# Supplementary Note: Sequential Mutants of a Nanobody Against Ribosome Silencing Factor

Target, ribosome silencing factor from Succinivibrio (possibly one domain of it), numbered from the first residue shown: MQTENHNTENLLERCLSILSDSKAHDIVNIDVSKASSLCDNAVICTGTSNRHVSAIAKRLEDKLYEYGYKHITLSGEQTGEWVIADLGEVMVHIMQDEVRRRYELDDLFNCMALGEA

Starting nanobody, numbered sequentially in the same way: QVQLQESGGGLVQAGGSLRLSCAGSGRISDFLRVAWFRQAPGKEREFVSSILLPVDHPVYRDSVKGRFTIARDNAANAVYLQMNSLKPEDTAVYYCAAVDDDTKEKYWGQGTQVTVSS

Modelled complex:
């Protein structure tokens, strides 16, 4: 019944659902709240092309706006190789497979990180 | 051998500005992430800001958001932290840190003192 705490939990759940509906691959959610002062969860997923990556990011932004989340910062959308959707408590990394393997964010977040790896 | 060097620290009155710079012996584009941390005497080192270089995505500690700006300066081969509207609580040694793109190894600078007087 608590709307304000409910918003944080709902944000992550809605983010994951939208990514799945957008056909993002290999969606991984990592709790980084103990390793990061800037967000509670890092979500990593894969798009199949630069257009698919950009489309996932746009759909995420649009759908979350419909749910009332107005302040979303996107970075990297011009190339579509790696787009970050910064949602505050949740940070979403949408990447092409080659880029995701290149930077190894899954391992970095799970092991030791420079604060915000 | 990667070495990071901070510069731009100093003494400034409250409300003033400073620009810190972090430069390495190699190309700054070889890093995945560059970050600024700070440590005041008797306190734990705390995150201030970072930039994820491949996508130029900045992140800020809440208490500095709107006052500090992190950005890459490709011409200077450096990352800077522009600190505006400084407060006495911003007084600390500021450290630059970077994660190598390929090896994922973390490197730290030696630190630069920032002192904000009232």
């Amino acid at each position: 019944m608590q709307t304000e705490n409910h918003n944080t939990e709902n944000l992550l759940e809605r983010c994951l659902s939208i990514l799945s509906d957008s056909k993002a691959h290999d969606i991984v959610n990592i709790d980084v709240s103990k390793a990061s002062s800037l967000c509670d969860n890092a979500v990593i997923c894969t798009g199949t092309s630069n257009r698919h990556v950009s489309a996932i990011a746009k759909r995420l932004e649009d759908k979350l706006y419909e749910y009332g989340y107005k302040h979303i910062t996107l970075s990297g959308e011009q190339t579509g190789e790696w787009v970050i959707a910064d949602l505050g408590e949740v940070m979403v990394h949408i990447m092409q497979d080659e880029v995701r393997r290149r930077y190894e964010l899954d391992d970095l977040f799970n092991c030791m990180a420079l604060g915000e790896a | 051998q990667v070495q990071l060097q901070e510069s731009g620290g100093g003494l400034v009155q409250a409300g003033g500005s400073l620009r810190l710079s972090c430069a390495g012996s190699g190309r700054i584009s070889d890093f995945l992430r560059v970050a600024w941390f700070r440590q005041a005497p008797g306190k734990e080192r705390e995150f201030v800001s970072s930039i994820l270089l491949p996508v130029d995505h900045p992140v800020y500690r809440d208490s500095v958001k709107g006052r500090f700006t992190i950005a890459r300066d490709n011409a200077a081969n450096a990352v800077y932290l522009q600190m505006n509207s400084l407060k006495p609580e911003d007084t600390a040694v500021y450290y630059c840190a970077a994660v190598d793109d390929d090896t994922k190894e973390k490197y730290w600078g030696q630190g630069t003192q920032v002192t904000v007087s009232s």

Every structure and every effect reported here was computed, with each mutant judged on its modelled binding interface; nothing was measured.

## 1. Mutant R33Q/V55F/H57S

Basically, R33Q/V55F/H57S pushed predicted binding downward relative to the best design so far, here the starting nanobody, and none of the three replacements was kept. Arg33, in CDR1, had only grazed target Glu116. In CDR2, Val55 lay against target Trp82 and Ile84, while His57 hydrogen-bonded to target Ser75 and Asp86 and also touched Ile84 and Met91. The mutant gave no reliable modelled complex, so its new contacts cannot be read. Serine's smaller side chain probably could not replace all that His57 did, but the three effects cannot be separated.

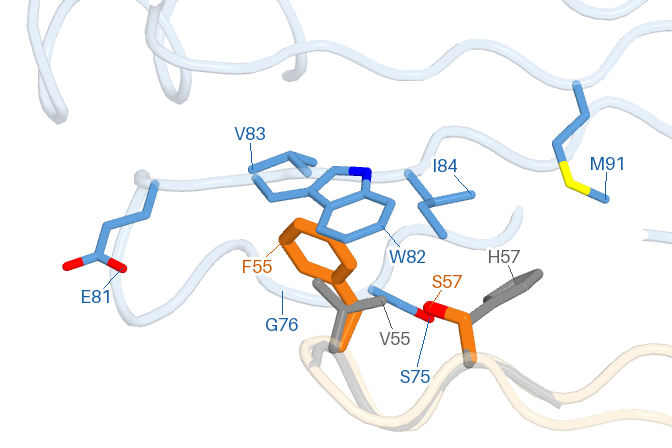
Close-up of H57S and V55F laid onto the earlier design's pose, with the old side chains gray, the new ones orange and target residues, including Ser75, Trp82, Ile84 and Met91, blue. Each close-up shows one of several predicted models, with close polar atoms joined by dashes; the text goes by what most predictions agree on, which may be fewer bonds.

## 2. Mutant S50Y/D102E

Consider S50Y/D102E, which was predicted to worsen binding; the starting nanobody remained the best design so far. Ser50 in CDR2 and Asp102 in CDR3 had made no lasting contact with the target, so no known interaction was removed directly. Even so, the modelled complex was no longer dependable. Tyrosine is much bulkier than serine and may have disturbed the neighboring CDR2 contacts, although the contacts themselves do not show this. D102E kept the negative charge and was the milder replacement.

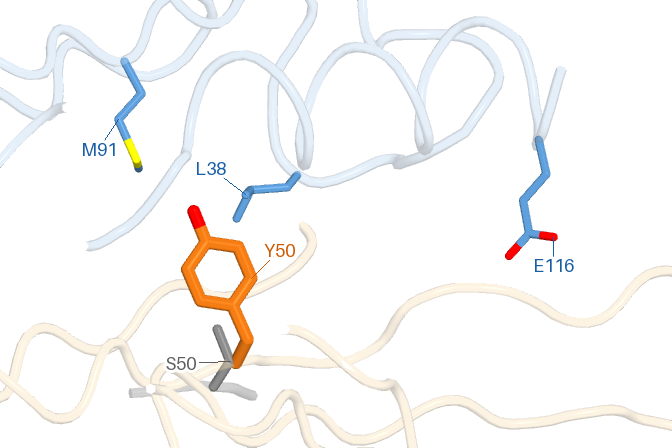
Close-up of S50Y near target Leu38, Met91 and Glu116.

## 3. Mutant L52G/H57R/K106L

Grafting L52G/H57R/K106L onto the best design so far loosened its predicted grip on the target, and the design was left as it was. Leu52, in CDR2, had rested on target Trp82 and Ile84; glycine has no side chain with which to do so. His57 had its hydrogen bonds to target Ser75 and Asp86, whereas Lys106 in CDR3 had no steady partner. The binding arrangement became unreliable in the model. Loss of nonpolar surface at position 52 is a likely contributor, but not an isolated one.

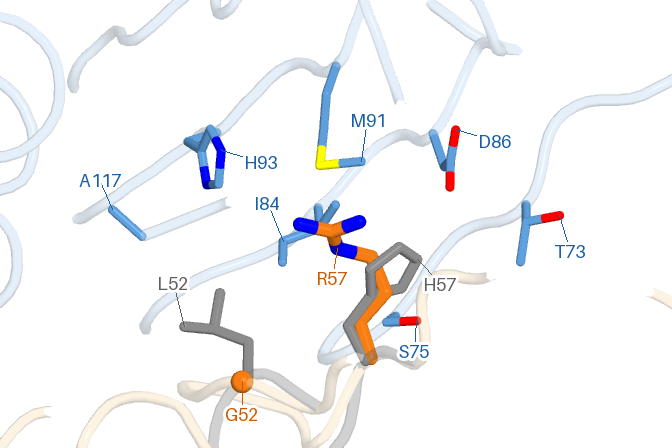
Close-up of H57R and L52G laid onto the earlier design's pose, near target Ser75, Ile84, Asp86 and His93.

## 4. Mutant R33F/H57W/A97D

R33F/H57W/A97D — predicted call: worse. The starting nanobody still stood as the best design so far. Arg33 had made only a marginal contact with target Glu116, and Ala97 in CDR3 had made none that lasted. His57 was the one replaced residue with a substantial role, bonded to target Ser75 and Asp86. No trustworthy complex was modelled for the mutant. Tryptophan is larger than histidine and may not have fitted the same polar pocket, though the other two replacements could also have mattered.

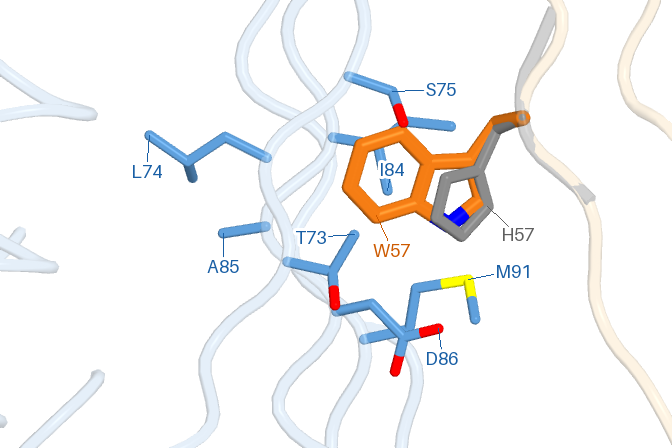
Close-up of H57W laid onto the earlier design's pose, near target Thr73, Ser75, Ile84, Asp86 and Met91.

## 5. Mutant R33K/L52F/D102E

Basically, R33K/L52F/D102E pushed predicted binding upward, and by a large margin; all three replacements were carried forward. In CDR2, Phe52 kept Leu52's contacts with target Trp82 and Ile84 and added His93 and Phe109. In CDR1, Lys33 settled against target Leu114, where Arg33 had only brushed Glu116. Glu102 in CDR3, like Asp102 before it, had no steady contact. The broader aromatic surface at position 52 is the most visible change and a plausible reason for the gain, but no mutant tested it alone.

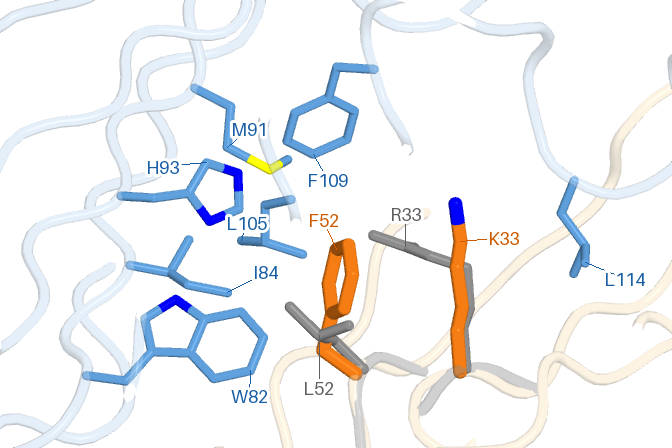
Close-up of L52F and R33K near target Trp82, Ile84, His93, Phe109 and Leu114.

## 6. Mutant F52W/K104L

Consider F52W/K104L, which was predicted to improve binding over the best design so far; both replacements were kept. Trp52 held all of Phe52's contacts, with target Trp82, Ile84, His93 and Phe109, and reached Leu108 as well. In CDR3, Lys104 had hydrogen-bonded to the backbone of target Arg102 and touched Tyr103 and Glu104; Leu104 instead met Asp107 and Leu108. The salt bridge between binder Asp101 and target Arg102 disappeared. Added nonpolar contact around Leu108 may have outweighed these polar losses.

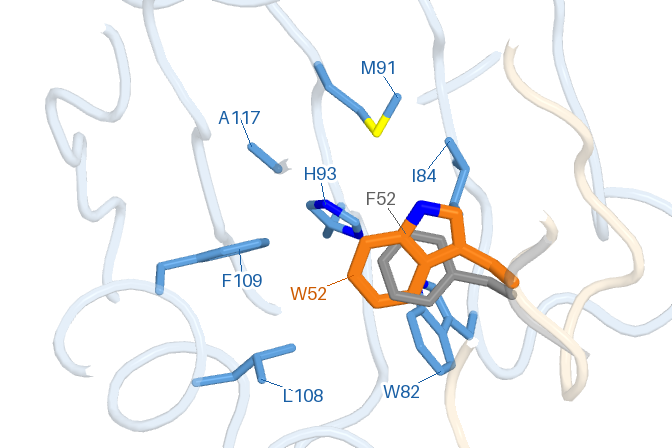
Close-up of F52W near target Trp82, Ile84, His93, Leu108 and Phe109.

## 7. Mutant L32T/H57R

Grafting L32T/H57R onto the best design so far loosened its predicted grip on the target severely, so neither replacement was adopted. Leu32, in CDR1, had covered target Trp82 and Tyr103. His57 had hydrogen bonds to target Ser75 and Asp86, with further contact at Thr73 and Ile84. The mutant's complex could not be modelled with any assurance. Threonine is smaller and more polar than leucine, a poor match for an aromatic surface, while arginine is longer than histidine; either replacement could have been responsible.

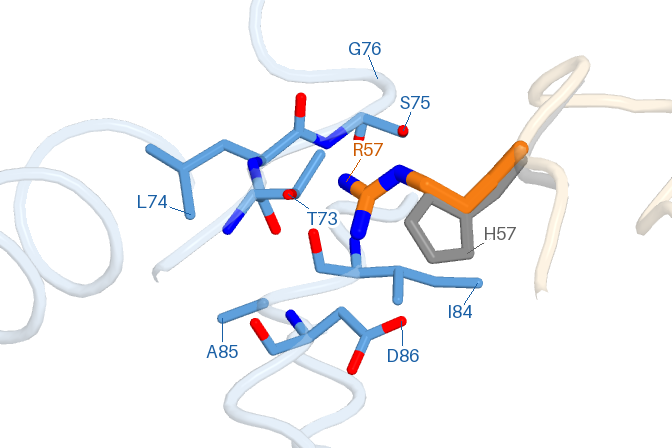
Close-up of H57R laid onto the earlier design's pose, near target Thr73, Ser75, Ile84 and Asp86.

## 8. Mutant D56H/V99E/K106V

D56H/V99E/K106V — predicted call: far worse. The best design so far stayed unchanged. Here the complex could still be read. His56 in CDR2 grazed target Ser75 just as Asp56 had. In CDR3, Glu99 lay against target Leu108 and Leu114, where Val99 had lightly touched Leu108, and Val106 moved from slight contact with Met112 to firmer contact with Leu114. Trp52 lost Leu108. Placing a charged glutamate against two leucines is a probable fault, though not a proven one.

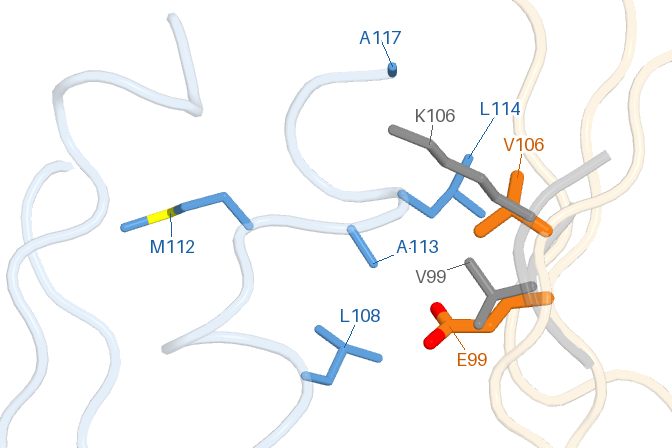
Close-up of V99E and K106V near target Leu108, Met112 and Leu114.

## 9. Mutant K33R/W52L/P58I

Basically, K33R/W52L/P58I pushed predicted binding downward, and steeply; all three replacements were dropped. By this stage Lys33 had no steady contact, and Pro58 in CDR2 only skimmed target Asp86. Trp52, by contrast, touched target Trp82, Ile84, His93, Leu108 and Phe109. The model gave no dependable arrangement for the mutant. Leucine offers less surface than tryptophan and no aromatic ring, so W52L is the likeliest source of the loss, with the other two not excluded.

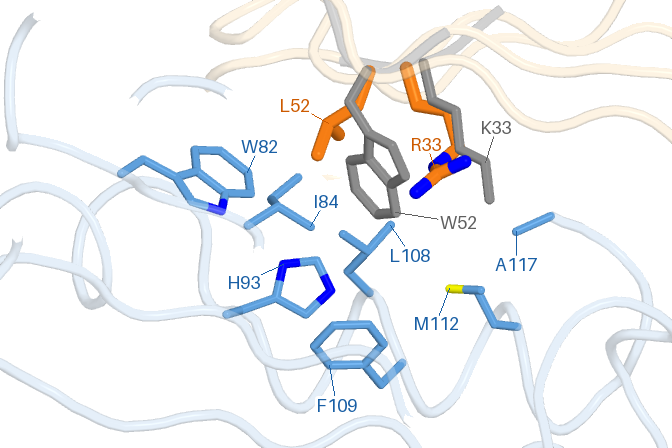
Close-up of W52L and K33R near target Trp82, Ile84, His93, Leu108 and Phe109.

## 10. Mutant K33R/W52L/K106E

Consider K33R/W52L/K106E, which was predicted to worsen binding greatly; the best design so far kept Lys33, Trp52 and Lys106. This complex was readable: Leu52 retained target Trp82 and Ile84 but lost His93, Leu108 and Phe109. There were compensations. Arg33 met Leu114, Glu106 hydrogen-bonded to the backbone of Ala113, and binder Asp101 regained its salt bridge with target Arg102. These did not rescue the mutant, which suggests that the wide nonpolar contact of Trp52 was worth more.

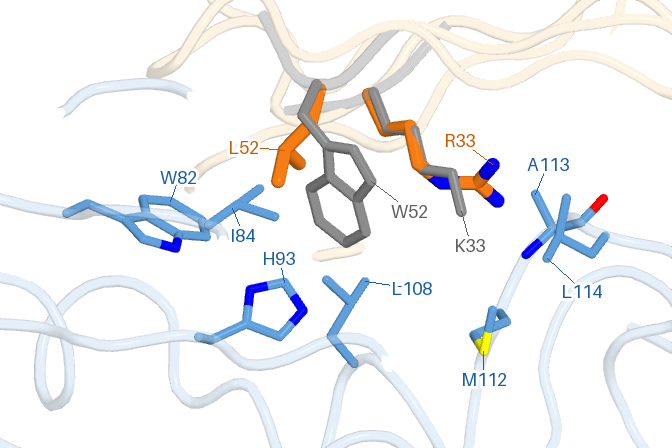
Close-up of W52L and K33R near target Trp82, Ile84, His93, Leu108 and Leu114.

## 11. Mutant L32I/E105Q/K106Q

Grafting L32I/E105Q/K106Q onto the best design so far improved its predicted grip on the target, and all three replacements were carried forward. Ile32 kept Leu32's contacts with target Trp82 and Tyr103 and added Leu108. In CDR3, Gln105 had no steady contact, as with Glu105, and Gln106 touched Met112 as lightly as Lys106 had. The salt bridge from binder Asp101 to target Arg102 returned. The extra nonpolar contact and the restored charge pairing both fit the gain, but cannot be weighed separately.

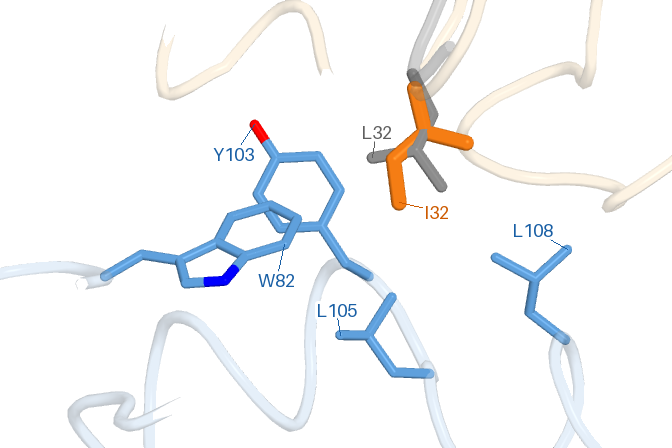
Close-up of L32I near target Trp82, Tyr103, Leu105 and Leu108.

## 12. Mutant I32F/P54I/D101G

I32F/P54I/D101G — predicted call: far worse. The best design so far was retained. All three positions had been in use: Ile32 against target Trp82, Tyr103 and Leu108; Pro54, in CDR2, against Trp82 and Tyr103; and Asp101, in CDR3, in its salt bridge with Arg102 and in contact with Tyr103. The mutant had no reliable modelled complex. Glycine cannot form that salt bridge, which offers one likely reason, but three contact residues changed together.

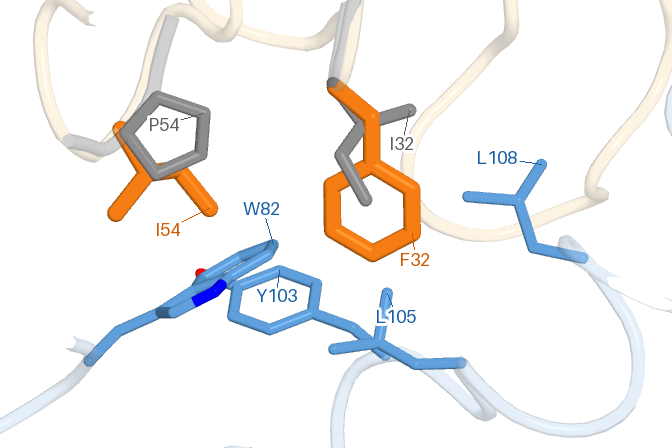
Close-up of I32F and P54I near target Trp82, Tyr103, Leu105 and Leu108.

## 13. Mutant V55A/D56N/V99A

Basically, V55A/D56N/V99A pushed predicted binding sharply downward, and the best design so far stood. Ala55 still touched target Trp82 and Ile84, and gained Ser75 and a backbone-to-backbone hydrogen bond with Gly76. Asn56 grazed Ser75 as before; Ala99 moved from Leu108 to slight contact with Cys111 and Leu114. Elsewhere, Trp52 lost Phe109, Pro54 lost Tyr103, and Asp101 lost its salt bridge with Arg102. The smaller alanines may have let the binder shift, at the cost of those contacts.

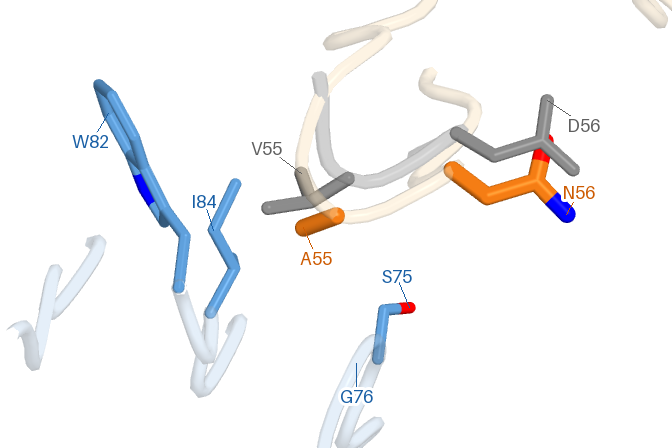
Close-up of V55A and D56N near target Ser75, Gly76, Trp82 and Ile84.

## 14. Mutant P54R/V55T/Q106R

Consider P54R/V55T/Q106R, which was predicted to worsen binding by a wide margin; none of it was kept. Pro54 had rested on target Trp82 and Tyr103, and Val55 on Trp82 and Ile84, while Gln106 had made only light contact with Met112. No dependable complex was modelled. The mutant put a charged side chain and a more polar one where two nonpolar residues had faced a largely nonpolar surface, a probable but unseparated cause.

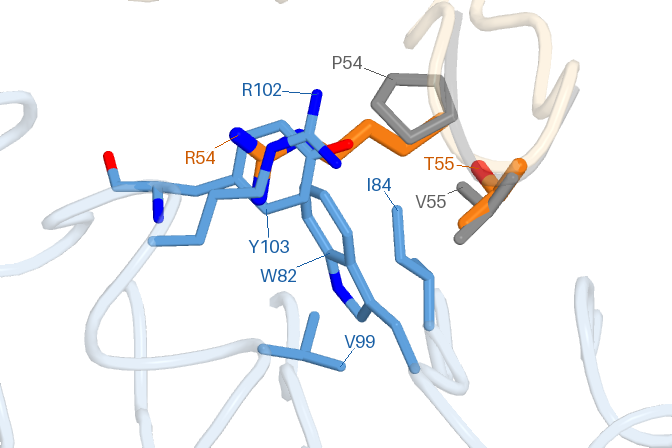
Close-up of V55T and P54R laid onto the earlier design's pose, near target Trp82, Ile84, Arg102 and Tyr103.

## 15. Mutant V55I/D56N/V59T

Grafting V55I/D56N/V59T onto the best design so far loosened its predicted grip on the target considerably, and the design was not altered. Ile55 kept Val55's contacts with target Trp82 and Ile84. Asn56 lost the faint touch on Ser75. Thr59, also in CDR2, lay on Leu38, where Val59 had lightly met Leu38, Asp86 and Met91. His57, itself unchanged, lost its packing against Thr73 and Asp86. These modest shifts do not fully explain so large a predicted fall.

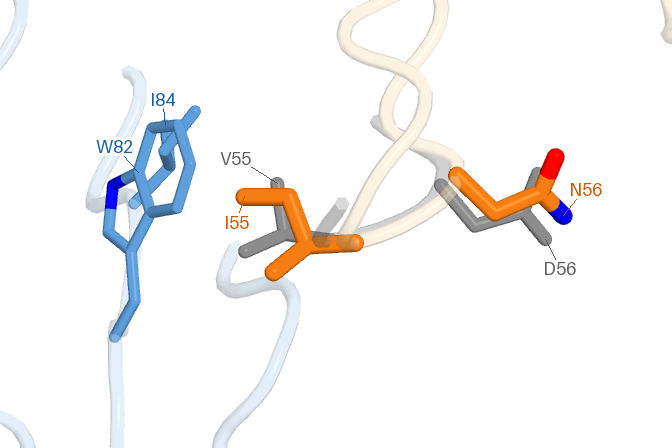
Close-up of V55I and D56N near target Trp82 and Ile84.

## 16. Mutant I32F/V55F/H57Q

I32F/V55F/H57Q — predicted call: far worse. The best design so far kept Ile32, Val55 and His57. Each had been a contact residue: Ile32 on target Trp82, Tyr103 and Leu108; Val55 on Trp82 and Ile84; His57 on Thr73, Ser75, Ile84 and Asp86, with hydrogen bonds to Ser75 and Asp86. The modelled arrangement could not be trusted. Glutamine can hydrogen-bond but lacks histidine's ring, and two bulkier phenylalanines arrived with it, so the cause remains open.

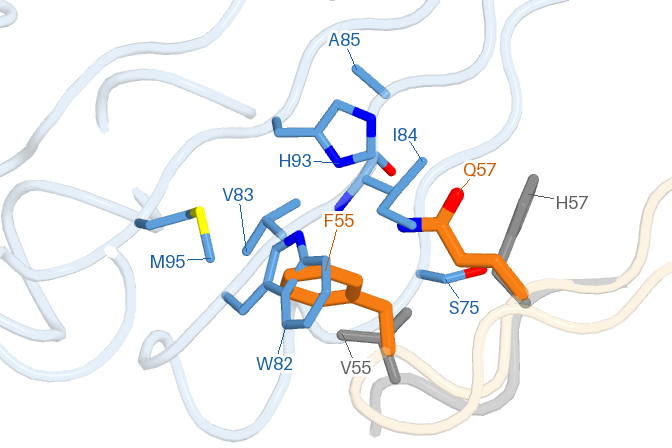
Close-up of H57Q and V55F laid onto the earlier design's pose, near target Ser75, Trp82, Ile84 and His93.

## 17. Mutant I32F/K33G/Q106G

Basically, I32F/K33G/Q106G pushed predicted binding far downward, leaving the best design so far in place. Only Ile32 had been a firm contact, against target Trp82, Tyr103 and Leu108. Lys33 had no steady partner and Gln106 merely skimmed Met112. The complex was again not reliably modelled. Phenylalanine is nonpolar like isoleucine but larger and flat, so a poorer fit is possible; the two glycines, which add backbone flexibility, may equally have contributed.

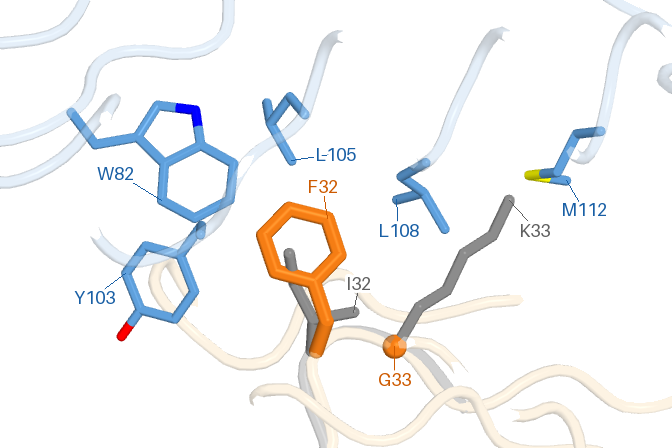
Close-up of I32F and K33G laid onto the earlier design's pose, near target Trp82, Tyr103, Leu108 and Met112.

## 18. Mutant H57N/V59F/D101M

Consider H57N/V59F/D101M, which was predicted to worsen binding greatly; no replacement was adopted. His57 had hydrogen-bonded to target Ser75 and Asp86, Val59 had lightly touched Leu38, Asp86 and Met91, and Asp101 had paired with Arg102. The mutant left no dependable modelled complex. Uncharged methionine cannot form a salt bridge with arginine, and asparagine is smaller than histidine; both are plausible reasons, neither isolated.

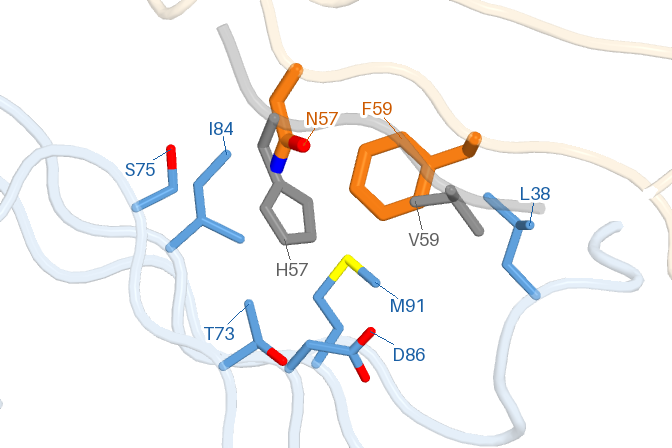
Close-up of H57N and V59F near target Leu38, Ser75, Ile84, Asp86 and Met91.

## Final design

The mutant from the eleventh trial, L32I/E105Q/K106Q, remained the best overall, and was predicted to be far better than the starting nanobody. It carried R33K, L32I, L52W, D102E, K104L, E105Q and K106Q relative to the start: QVQLQESGGGLVQAGGSLRLSCAGSGRISDFIKVAWFRQAPGKEREFVSSIWLPVDHPVYRDSVKGRFTIARDNAANAVYLQMNSLKPEDTAVYYCAAVDDETLQQYWGQGTQVTVSS

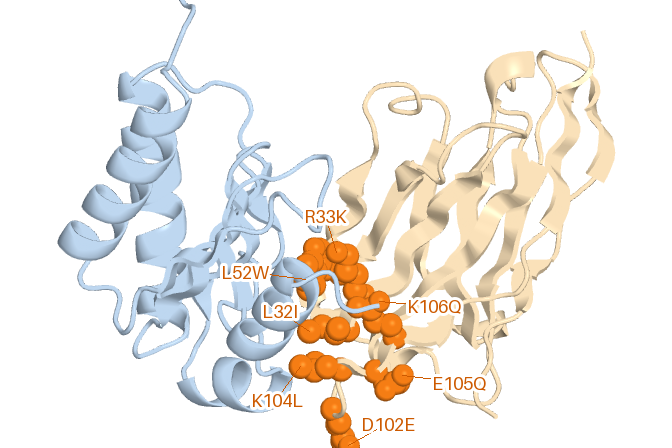
The whole final complex, with the target in pale blue, the binder in pale orange and the side chains that differ from the start as orange spheres.

## What this target wants from a binder

The predictions favored a nonpolar, partly aromatic surface facing target Trp82, Ile84, Tyr103, Leu108 and Phe109, bordered by a few polar contacts. Position 52 appeared central: phenylalanine and then tryptophan accompanied gains, whereas glycine or a return to leucine accompanied losses. Position 32 favored leucine or isoleucine over threonine or phenylalanine. Leucine at 104 accompanied a gain by meeting Leu108.

Position 55 favored valine; phenylalanine, alanine, threonine and isoleucine all appeared in losing mutants, even when contacts survived. Proline at 54 was likewise favored over isoleucine or arginine. Phe47, against target Leu38, was never varied.

Histidine at 57 was favored for its contacts with Ser75 and Asp86: serine, arginine, tryptophan, glutamine and asparagine all came with losses. Aspartate at 101 suits Arg102, but one gain occurred without that salt bridge, so it seems helpful rather than indispensable.

The predictions advise against shrinking the side chain at 52, replacing His57, or placing a charge at 99 against Leu108 and Leu114. Because every mutant combined at least two replacements, these remain preferences of position and chemistry, not isolated effects.